# Designing an antibody Fv against a Xanthomonas LprI family protein

The target is a lysozyme inhibitor LprI family protein from Xanthomonas, possibly a single domain of it: MDLATTAQSNACWTKEVAQSQAHLNDYLQAARTRALTDFGLSADAFDAAQAAWRTYSERQCGNVRVLWGTASVALAKAASCRVDLNDQRSHDLWKSYLTYADRTPSIMPEPALRSGK

Starting Fv, numbered sequentially along each chain: VH: EVQLQESGPSLVKPSQTLSLTCSVTGDSITRGLWSWIRKFPGNKLEYMGYINTDGETGYHPSLKSRISITRDTSKNQYYLQLNSVTTEDTATYYCARNPSHYWGQGTSVTVSS VL: DIVLTQSPATLSVTPGDSVSLSCRASQSVIPFLHWYQQKSHESPRLLIKYANTRVSGIPSRFSGSGSGTDFTLSINSVETEDFGMYFCQQTFSFPPTFGGGTKLEIK

The predicted pose of the binder on its target:
């Protein structure tokens, strides 16, 4: 990621956040479908867990932004937090709902974690 | 190994209620999605409905007014009740488990006077 | 409801032939499309789950492919035990629906 200017850095991170969110939405839709149709989980149970995660993630990345408040890098730190949590959630959903107990290839590809953590 | 077995009458008169039992061994019916599916003469399959881990049900819209799926977790059985049957309900009825797609052997039900 | 259209309705072949059975969905269902075999007086048997994953114990001559709305079940070198009915099923949207079936019969 090119960090040559603040405006260029912010534009790059906006794109990364949008990509991580779209990626999470894909895995969320597939995981929810499988949870309901294959495992018999109620929609309320699935949706409540996702809502709790969303609340957690918003609070966590909000705290990260406050921590860096006046620093020129504060928006990048908050964006990185969002991308990292989105990517981890995609992976957790994949592991919980989109794999098999045996060595059968998973229903969807294992989601890549963004480099740099 | 999960096994499912349907039981109930093979003949039901029009306007009566069809009642079927699915007996399950090898796993608890409190885990997974447990379904009723029927096959009409002419090889058309129809998904009728389910009961899930929480005991919640979902029904095919065309059957919603006259279908009921219930369970007895102590007997590890779940049930189909179809009210006000007509000859168009003549079919082979299967119980089935998702996601593993285990099926019972099926039971033939004829609706006739 | 999502409509699944299977073609052809009947496929007459000689053992040893390779065949393809088509299933077309009225909207995208990927990857939630499954293939079943049903022989006379038997319950359906799941062959392929999630479009392309062969179920344990199913012979390697069976394979599934497709994306979006167009799905194919392929049988490489049909054997005598393969004759019977084949159904596709979607579980993407409630209610799950089945195709009308393809009968595979001996020529």
């Amino acid at each position: 990621m090119d960090l040559a200017t603040t405006a260029q850095s912010n534009a790059c991170w906006t794109k990364e956040v949008a990509q991580s969110q779209a990626h999470l939405n894909d895995y969320l839709q597939a995981a929810r479908t499988r949870a309901l149709t294959d495992f018999g989980l109620s929609a309320d149970a699935f949706d409540a867990a996702q809502a709790a995660w969303r609340t957690y993630s918003e609070r966590q990345c909000g705290n990260v932004r406050v921590l860096w408040g006046t620093a020129s890098v504060a928006l990048a730190k908050a964006a990185s937090c969002r991308v990292d949590l989105n990517d981890q959630r995609s992976h957790d959903l994949w592991k919980s709902y989109l794999t098999y107990a045996d060595r059968t290839p998973s229903i969807m590809p294992e989601p890549a974690l963004r480099s740099g953590k | 190994e999960v096994q499912l077995q349907e039981s109930g009458p093979s003949l039901v008169k029009p306007s009566q209620t069809l009642s079927l039992t699915c007996s399950v061994t090898g796993d608890s019916i409190t885990r997974g999605l447990w379904s009723w599916i029927r096959k009409f003469p002419g090889n058309k399959l129809e998904y009728m409905g389910y009961i899930n881990t929480d005991g919640e049900t979902g029904y095919h819209p065309s059957l919603k007014s006259r279908i009921s799926i219930t369970r007895d977790t102590s007997k590890n059985q779940y049930y189909l009740q179809l009210n006000s049957v007509t000859t168009e309900d003549t079919a082979t009825y299967y119980c089935a488990r998702n996601p593993s797609h285990y099926w019972g052997q099926g039971t033939s039900v004829t609706v006739s006077s | 409801d999502i409509v699944l259209t299977q073609s052809p309705a009947t496929l007459s072949v000689t053992p040893g032939d390779s065949v393809s059975l088509s299933c077309r969905a009225s909207q995208s269902v990927i990857p939630f499309l499954h293939w079943y075999q049903q022989k006379s007086h038997e319950s359906p048997r799941l062959l392929i789950k999630y479009a392309n994953t062969r179920v344990s114990g199913i012979p390697s001559r069976f394979s599934g492919s497709g994306s979006g709305t167009d799905f194919t079940l392929s049988i490489n070198s049909v054997e005598t035990e393969d004759f019977g009915m084949y159904f596709c099923q979607q579980t993407f949207s409630f209610p799950p629906t089945f195709g009308g079936g393809t009968k595979l019969e001996i020529k």

All structures and binding effects described here are computer predictions, not laboratory measurements.

## Step 1

What does the light-chain swap F32N do in CDR-L1?

Result: It is predicted to impair binding. Phe32 lies against target Ala30, Thr33 and Arg34, whereas the asparagine variant cannot be placed reliably. This helical surface probably needs a broad, nonpolar partner. The starting design remains the parent, the best design so far.

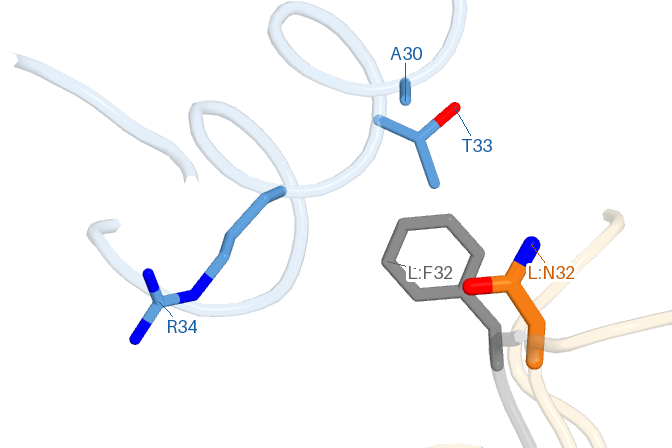
Light-chain F32N overlaid on the parent's pose near target Ala30, Thr33 and Arg34, with the old side chain gray, the new orange and target residues blue. Each close-up shows one of several predicted models, with close polar atoms joined by dashes; only those that persist from model to model count as bonds in the text.

## Step 2

How does light-chain Y50N, in CDR-L2, fare?

Result: The swap is predicted to impair binding and is dropped. Tyr50 hydrogen-bonds to target Asp38 and rests on Tyr100 and Ile107. Asparagine yields no dependable pose, perhaps because it is too small to span them.

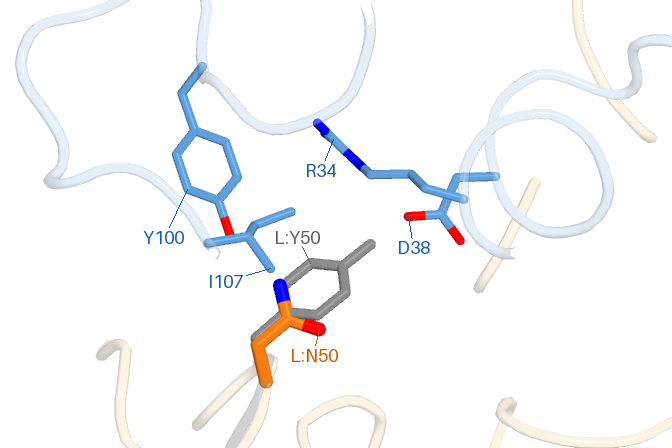
Light-chain Y50N overlaid on the parent's pose near target Asp38, Tyr100 and Ile107.

## Step 3

What follows from heavy-chain L33M, in CDR-H1?

Result: Methionine is predicted to impair binding, so leucine stays. Leu33 sits against target Thr37 and Gly40, and the variant's placement is uncertain. Both side chains are hydrophobic, so leucine's branched shape may matter.

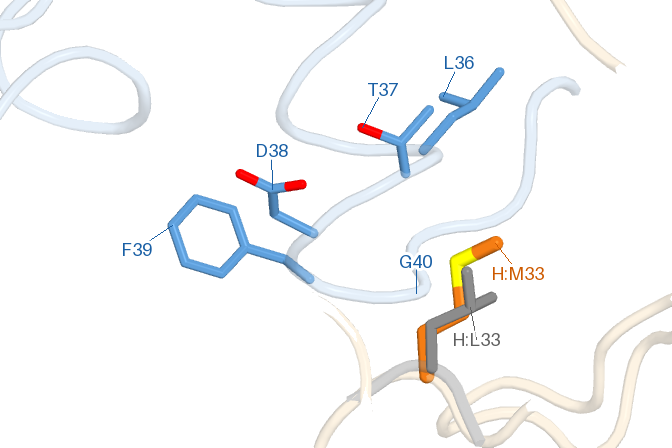
Heavy-chain L33M near target Thr37 and Gly40.

## Step 4

What about light-chain Y50H?

Result: This swap is predicted to improve binding and enters the parent. Histidine keeps tyrosine's contacts with target Asp38, Tyr100 and Ile107, adds a hydrogen bond to Tyr100 and touches Arg34. Light-chain Thr53 also meets target Tyr100. A compact ring that can donate and accept hydrogen bonds seems to suit this site.

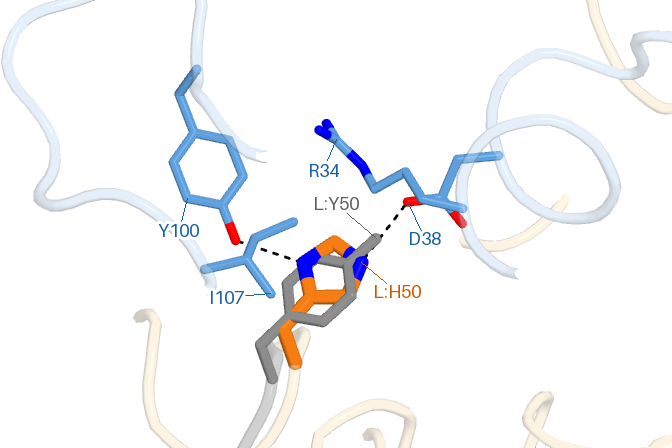
Light-chain Y50H among target Arg34, Asp38, Tyr100 and Ile107.

## Step 5

How do heavy-chain D54P (CDR-H2) and light-chain I30L (CDR-L1) act together?

Result: The pair is predicted to improve binding and is kept. Pro54 gives up aspartate's hydrogen bond to target Ser42, but heavy-chain Glu56 supplies one, and heavy-chain Thr53 bonds to the target's Phe39 backbone. Leu30 reaches target Gln29 and Ala30, where isoleucine had no lasting contact. Proline may stiffen its loop helpfully, though either swap could be responsible.

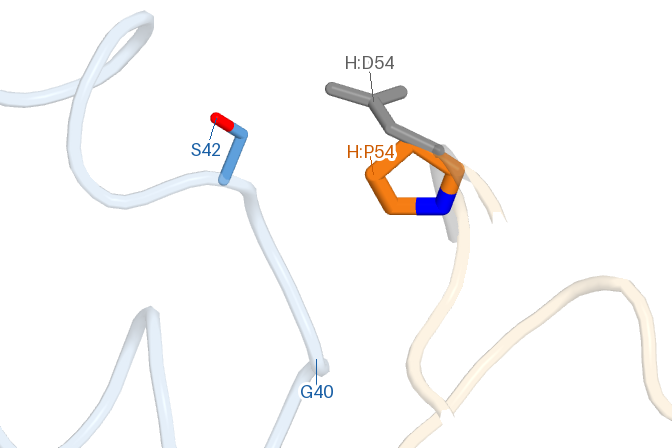
Heavy-chain D54P near target Gly40 and Ser42.

## Step 6

What happens with heavy-chain P54D and light-chain H50Y?

Result: These reversions are predicted to impair binding greatly and are discarded. Asp54 regains target Ser42, but heavy-chain Glu56 and Thr53 lose their recently gained hydrogen bonds. Tyr50 lacks histidine's bond to target Tyr100 and its Arg34 contact. Light-chain Leu30, which leaves target Gln29, apparently cannot sustain the gains alone.

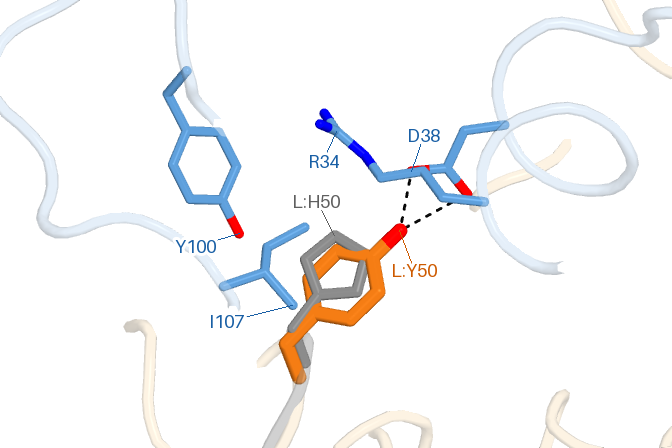
Light-chain H50Y among target Arg34, Asp38, Tyr100 and Ile107.

## Step 7

What is the effect of heavy-chain N52D (CDR-H2) with light-chain P31F (CDR-L1)?

Result: Together they are predicted to impair binding severely, so the parent stands. Asn52 lies against target Gly40 and Pro31 against Ile107, while the variant has no trustworthy pose. A charge beside the target backbone or a bulky ring could each be at fault.

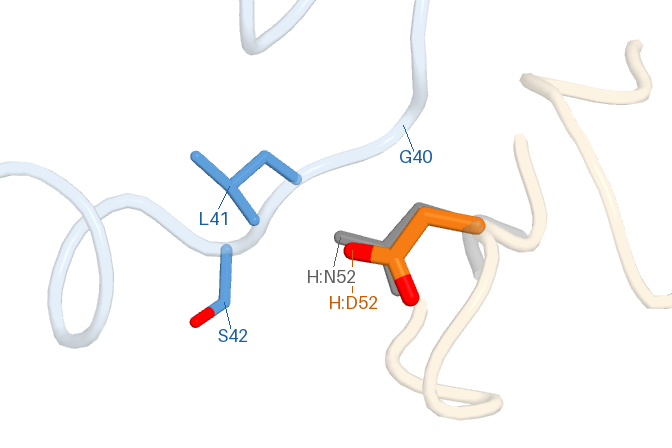
Heavy-chain N52D near target Gly40, Leu41 and Ser42.

## Step 8

What does adding a hydroxyl through light-chain F32Y do?

Result: It is predicted to impair binding, and phenylalanine stays. Tyr32 retains target Ala30, Thr33 and Arg34 and hydrogen-bonds to the Ala30 backbone. However, light-chain Leu30 loses target Gln29 and Ala30, and light-chain Phe92 loses Thr33. The new bond seems to cost more in neighboring packing than it returns.

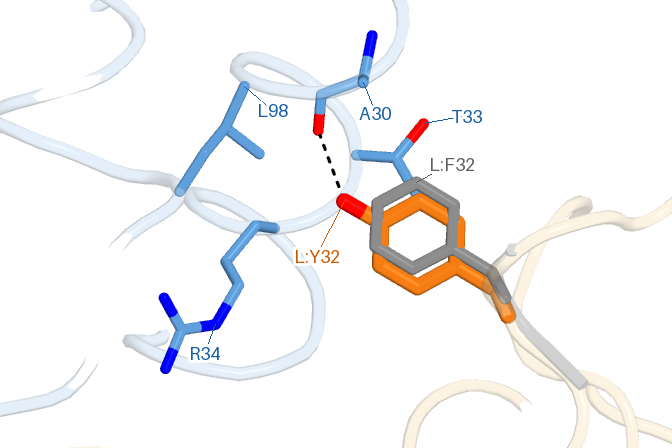
Light-chain F32Y beside target Ala30, Thr33 and Arg34.

## Step 9

How does the light-chain pair F32H and H50L perform?

Result: It is predicted to impair binding sharply and is rejected. No credible pose emerges. Position 32 becomes more polar against the target helix, while leucine cannot form His50's hydrogen bonds to target Asp38 and Tyr100. Either change could explain the loss.

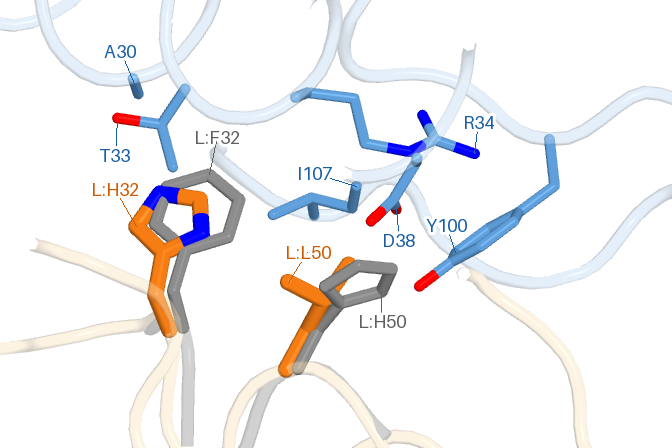
Light-chain F32H and H50L overlaid on the parent's pose near target Ala30, Thr33, Asp38 and Tyr100.

## Step 10

What comes of heavy-chain N52Q?

Result: Glutamine is predicted to impair binding greatly, so asparagine remains. Asn52 fits against target Gly40, but the longer amide leaves the complex poorly defined. As with aspartate in step 7, the failure suggests a site particular about both size and chemistry.

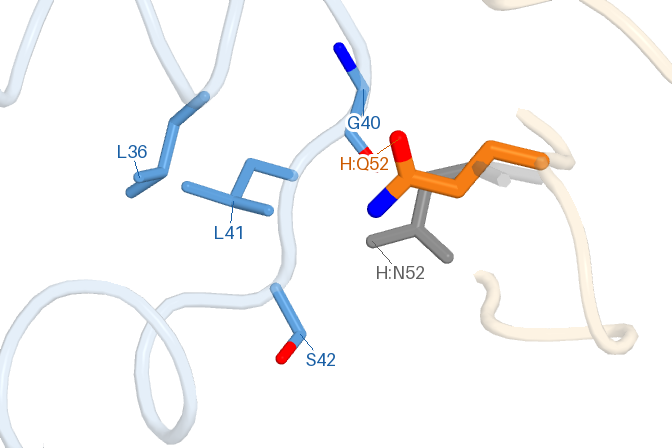
Heavy-chain N52Q near target Leu36, Gly40 and Ser42.

## Step 11

What do heavy-chain E56K (CDR-H2) and N98H (CDR-H3) bring?

Result: They are predicted to impair binding markedly, and neither is kept. Lys56 trades glutamate's hydrogen bond to target Ser42 for a salt bridge with Asp44. His98 meets target Asp38, where asparagine grazed Thr37. Meanwhile light-chain Leu30 and Thr53 lose target contacts, suggesting the Fv shifts unfavorably.

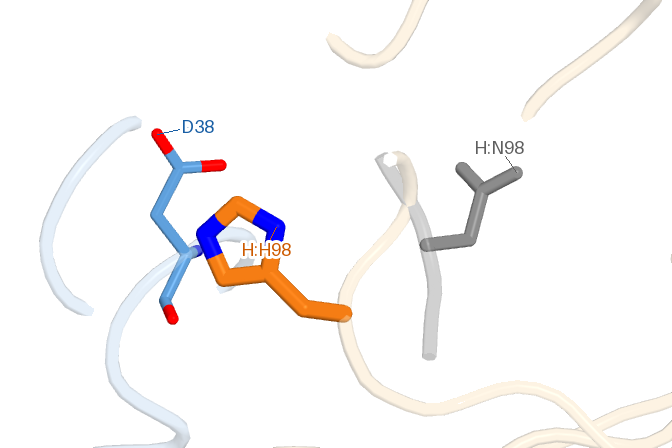
Heavy-chain N98H beside target Asp38.

## Step 12

How does heavy-chain P54E fare with light-chain H50Y and F92Y (CDR-L3)?

Result: The trio is predicted to impair binding and is set aside. Tyr92 hydrogen-bonds to target Gln29 but leaves Thr33, and Tyr50 loses Arg34 and Tyr100. Glu54 only brushes target Ser42, and the heavy-chain hydrogen bonds gained in step 5 vanish again, hinting that proline supports them.

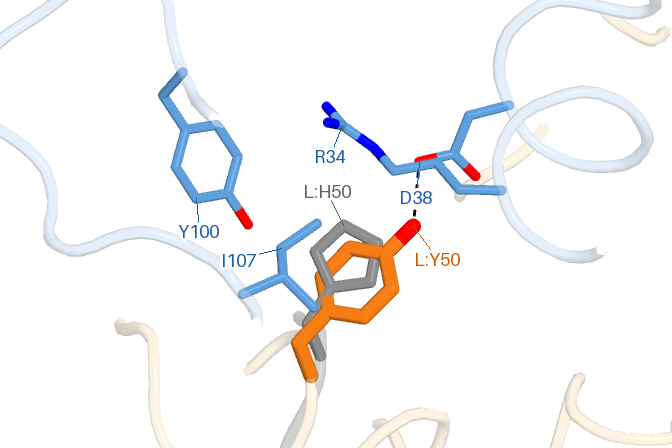
Light-chain H50Y among target Arg34, Asp38, Tyr100 and Ile107.

## Step 13

What happens with light-chain P31V (CDR-L1) and P96Y (CDR-L3)?

Result: The two are predicted to improve binding and join the parent. Val31 touches target Ile107 less than proline did, while Tyr96 reaches Thr37, where proline made no stable contact. The ring's added packing is a plausible cause, but neither swap is tested alone.

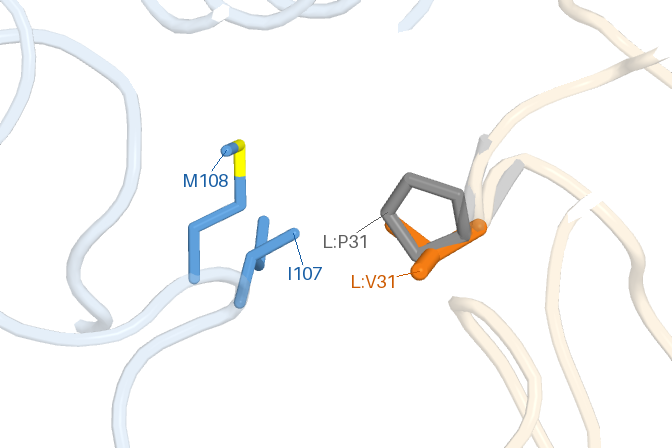
Light-chain P31V near target Ile107 and Met108.

## Step 14

What about heavy-chain T53Y (CDR-H2) with light-chain F92I?

Result: This combination is predicted to impair binding and is dropped. Tyr53 keeps the backbone-to-backbone hydrogen bond with target Gly40 but loses threonine's side-chain bonds to the Phe39 and Gly40 backbone. Ile92 still touches target Gln29 and Thr33. The lost bonds may contribute, as may a poorer fit at either position.

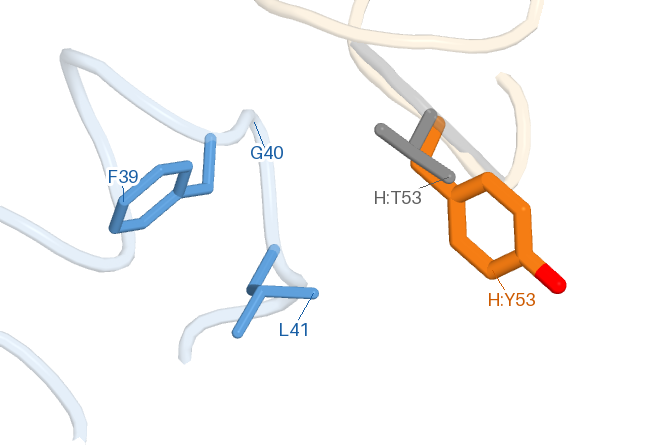
Heavy-chain T53Y near target Phe39, Gly40 and Leu41.

## Step 15

How does heavy-chain T53I combine with light-chain T91V and F92Y, both in CDR-L3?

Result: Predicted binding is essentially unchanged, so the parent stays. Ile53 keeps the backbone bond to target Gly40 and replaces threonine's side-chain bonds with packing there. Val91 loosens contact with target Thr37, while Tyr92 exchanges Thr33 for a hydrogen bond to Gln29. Gains and losses may cancel.

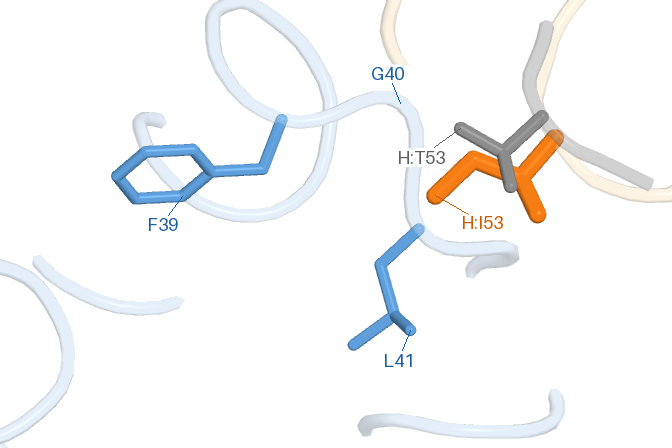
Heavy-chain T53I near target Phe39, Gly40 and Leu41.

## Step 16

What follows from heavy-chain P99R (CDR-H3) and light-chain H50W?

Result: They are predicted to impair binding severely and are discarded. Arg99 presses on target Asp38, which proline skimmed, yet forms no salt bridge. Trp50 still covers target Tyr100 and Ile107 but loses histidine's hydrogen bonds. Light-chain Thr53 and Thr91 also lose contacts, so the larger side chains may crowd the interface.

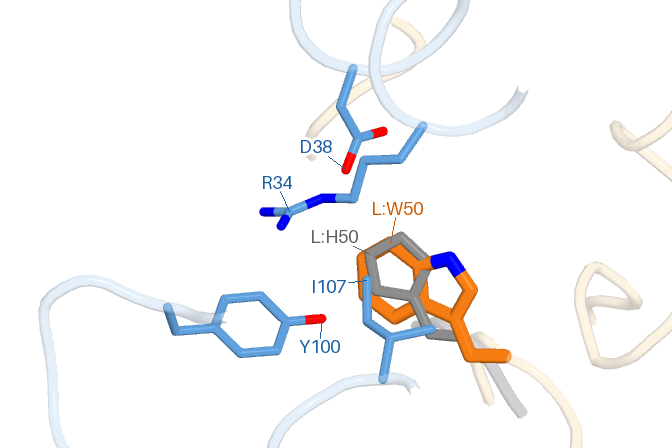
Light-chain H50W among target Arg34, Asp38, Tyr100 and Ile107.

## Step 17

What do heavy-chain T53V and S100G (CDR-H3) do alongside light-chain L30R?

Result: This set is predicted to improve binding and becomes the parent. Leu30 only rested on target Gln29 and Ala30, whereas Arg30 forms a salt bridge with Asp26 and hydrogen-bonds to its backbone and to Gln29. Val53 trades threonine's side-chain bonds for packing on target Gly40, keeping the backbone bond. Position 100 makes no lasting contact either way. Arginine's charge pairing is a likely contributor, though it is not isolated.

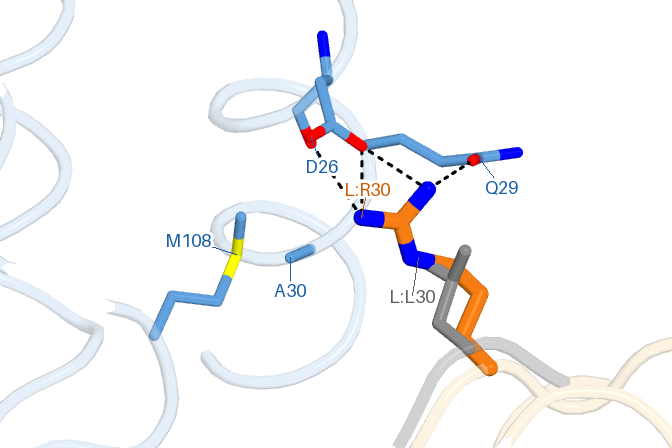
Light-chain L30R near target Asp26, Gln29 and Ala30.

## Step 18

How do light-chain R30M and H50Y compare with the parent?

Result: They are predicted to impair binding and are not kept. Met30 lies on target Gln29 and Ala30 but cannot pair with Asp26. Tyr50 holds target Asp38 and Ile107 while losing Arg34 and Tyr100, and light-chain Thr91 leaves Thr37. Both swaps remove polar contacts, so both may contribute.

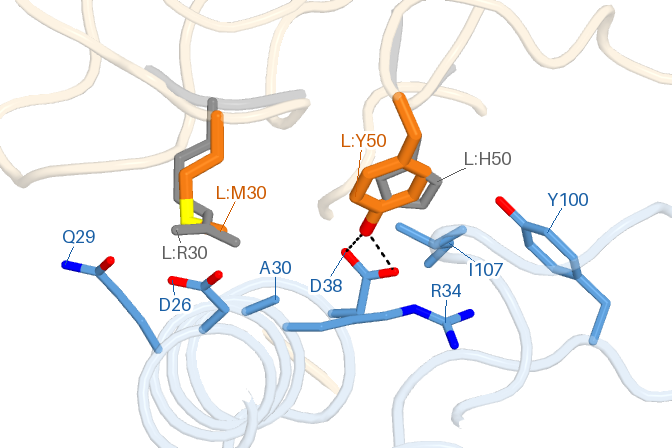
Light-chain R30M and H50Y near target Asp26, Gln29, Asp38 and Tyr100.

## What this target wants

The best design comes from step 17 and is predicted to bind far better than the start, with a confidently modelled interface: VH: EVQLQESGPSLVKPSQTLSLTCSVTGDSITRGLWSWIRKFPGNKLEYMGYINVPGETGYHPSLKSRISITRDTSKNQYYLQLNSVTTEDTATYYCARNPGHYWGQGTSVTVSS VL: DIVLTQSPATLSVTPGDSVSLSCRASQSVRVFLHWYQQKSHESPRLLIKHANTRVSGIPSRFSGSGSGTDFTLSINSVETEDFGMYFCQQTFSFPYTFGGGTKLEIK

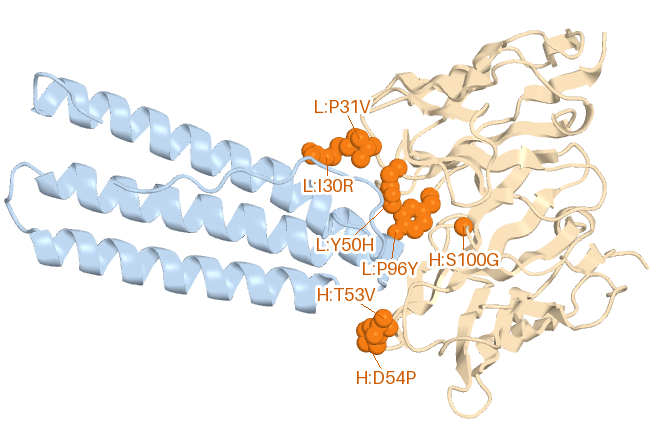
The final complex, with the target pale blue, the binder pale orange and side chains that differ from the start as orange spheres.

Along the target's helix, the predictions favor a phenylalanine at light-chain 32 over Ala30, Thr33 and Arg34, and a compact polar ring, histidine, at light-chain 50 linking Asp38 and Tyr100. Light-chain Arg30 opposite target Asp26 and Tyr96 on Thr37 also appear helpful, though each arrives with other swaps.

Around target Gly40, they favor heavy-chain Leu33 and Asn52, with a β-branched residue at 53, whose backbone bonds to the glycine. Heavy-chain Pro54 accompanies Glu56's hydrogen bond to target Ser42.

The predictions argue against more polar residues at light-chain 32, replacing light-chain His50, lengthening heavy-chain 52 and, less certainly, adding bulk in CDR-H3. A new hydrogen bond or salt bridge is best avoided when it comes at the expense of neighboring packing.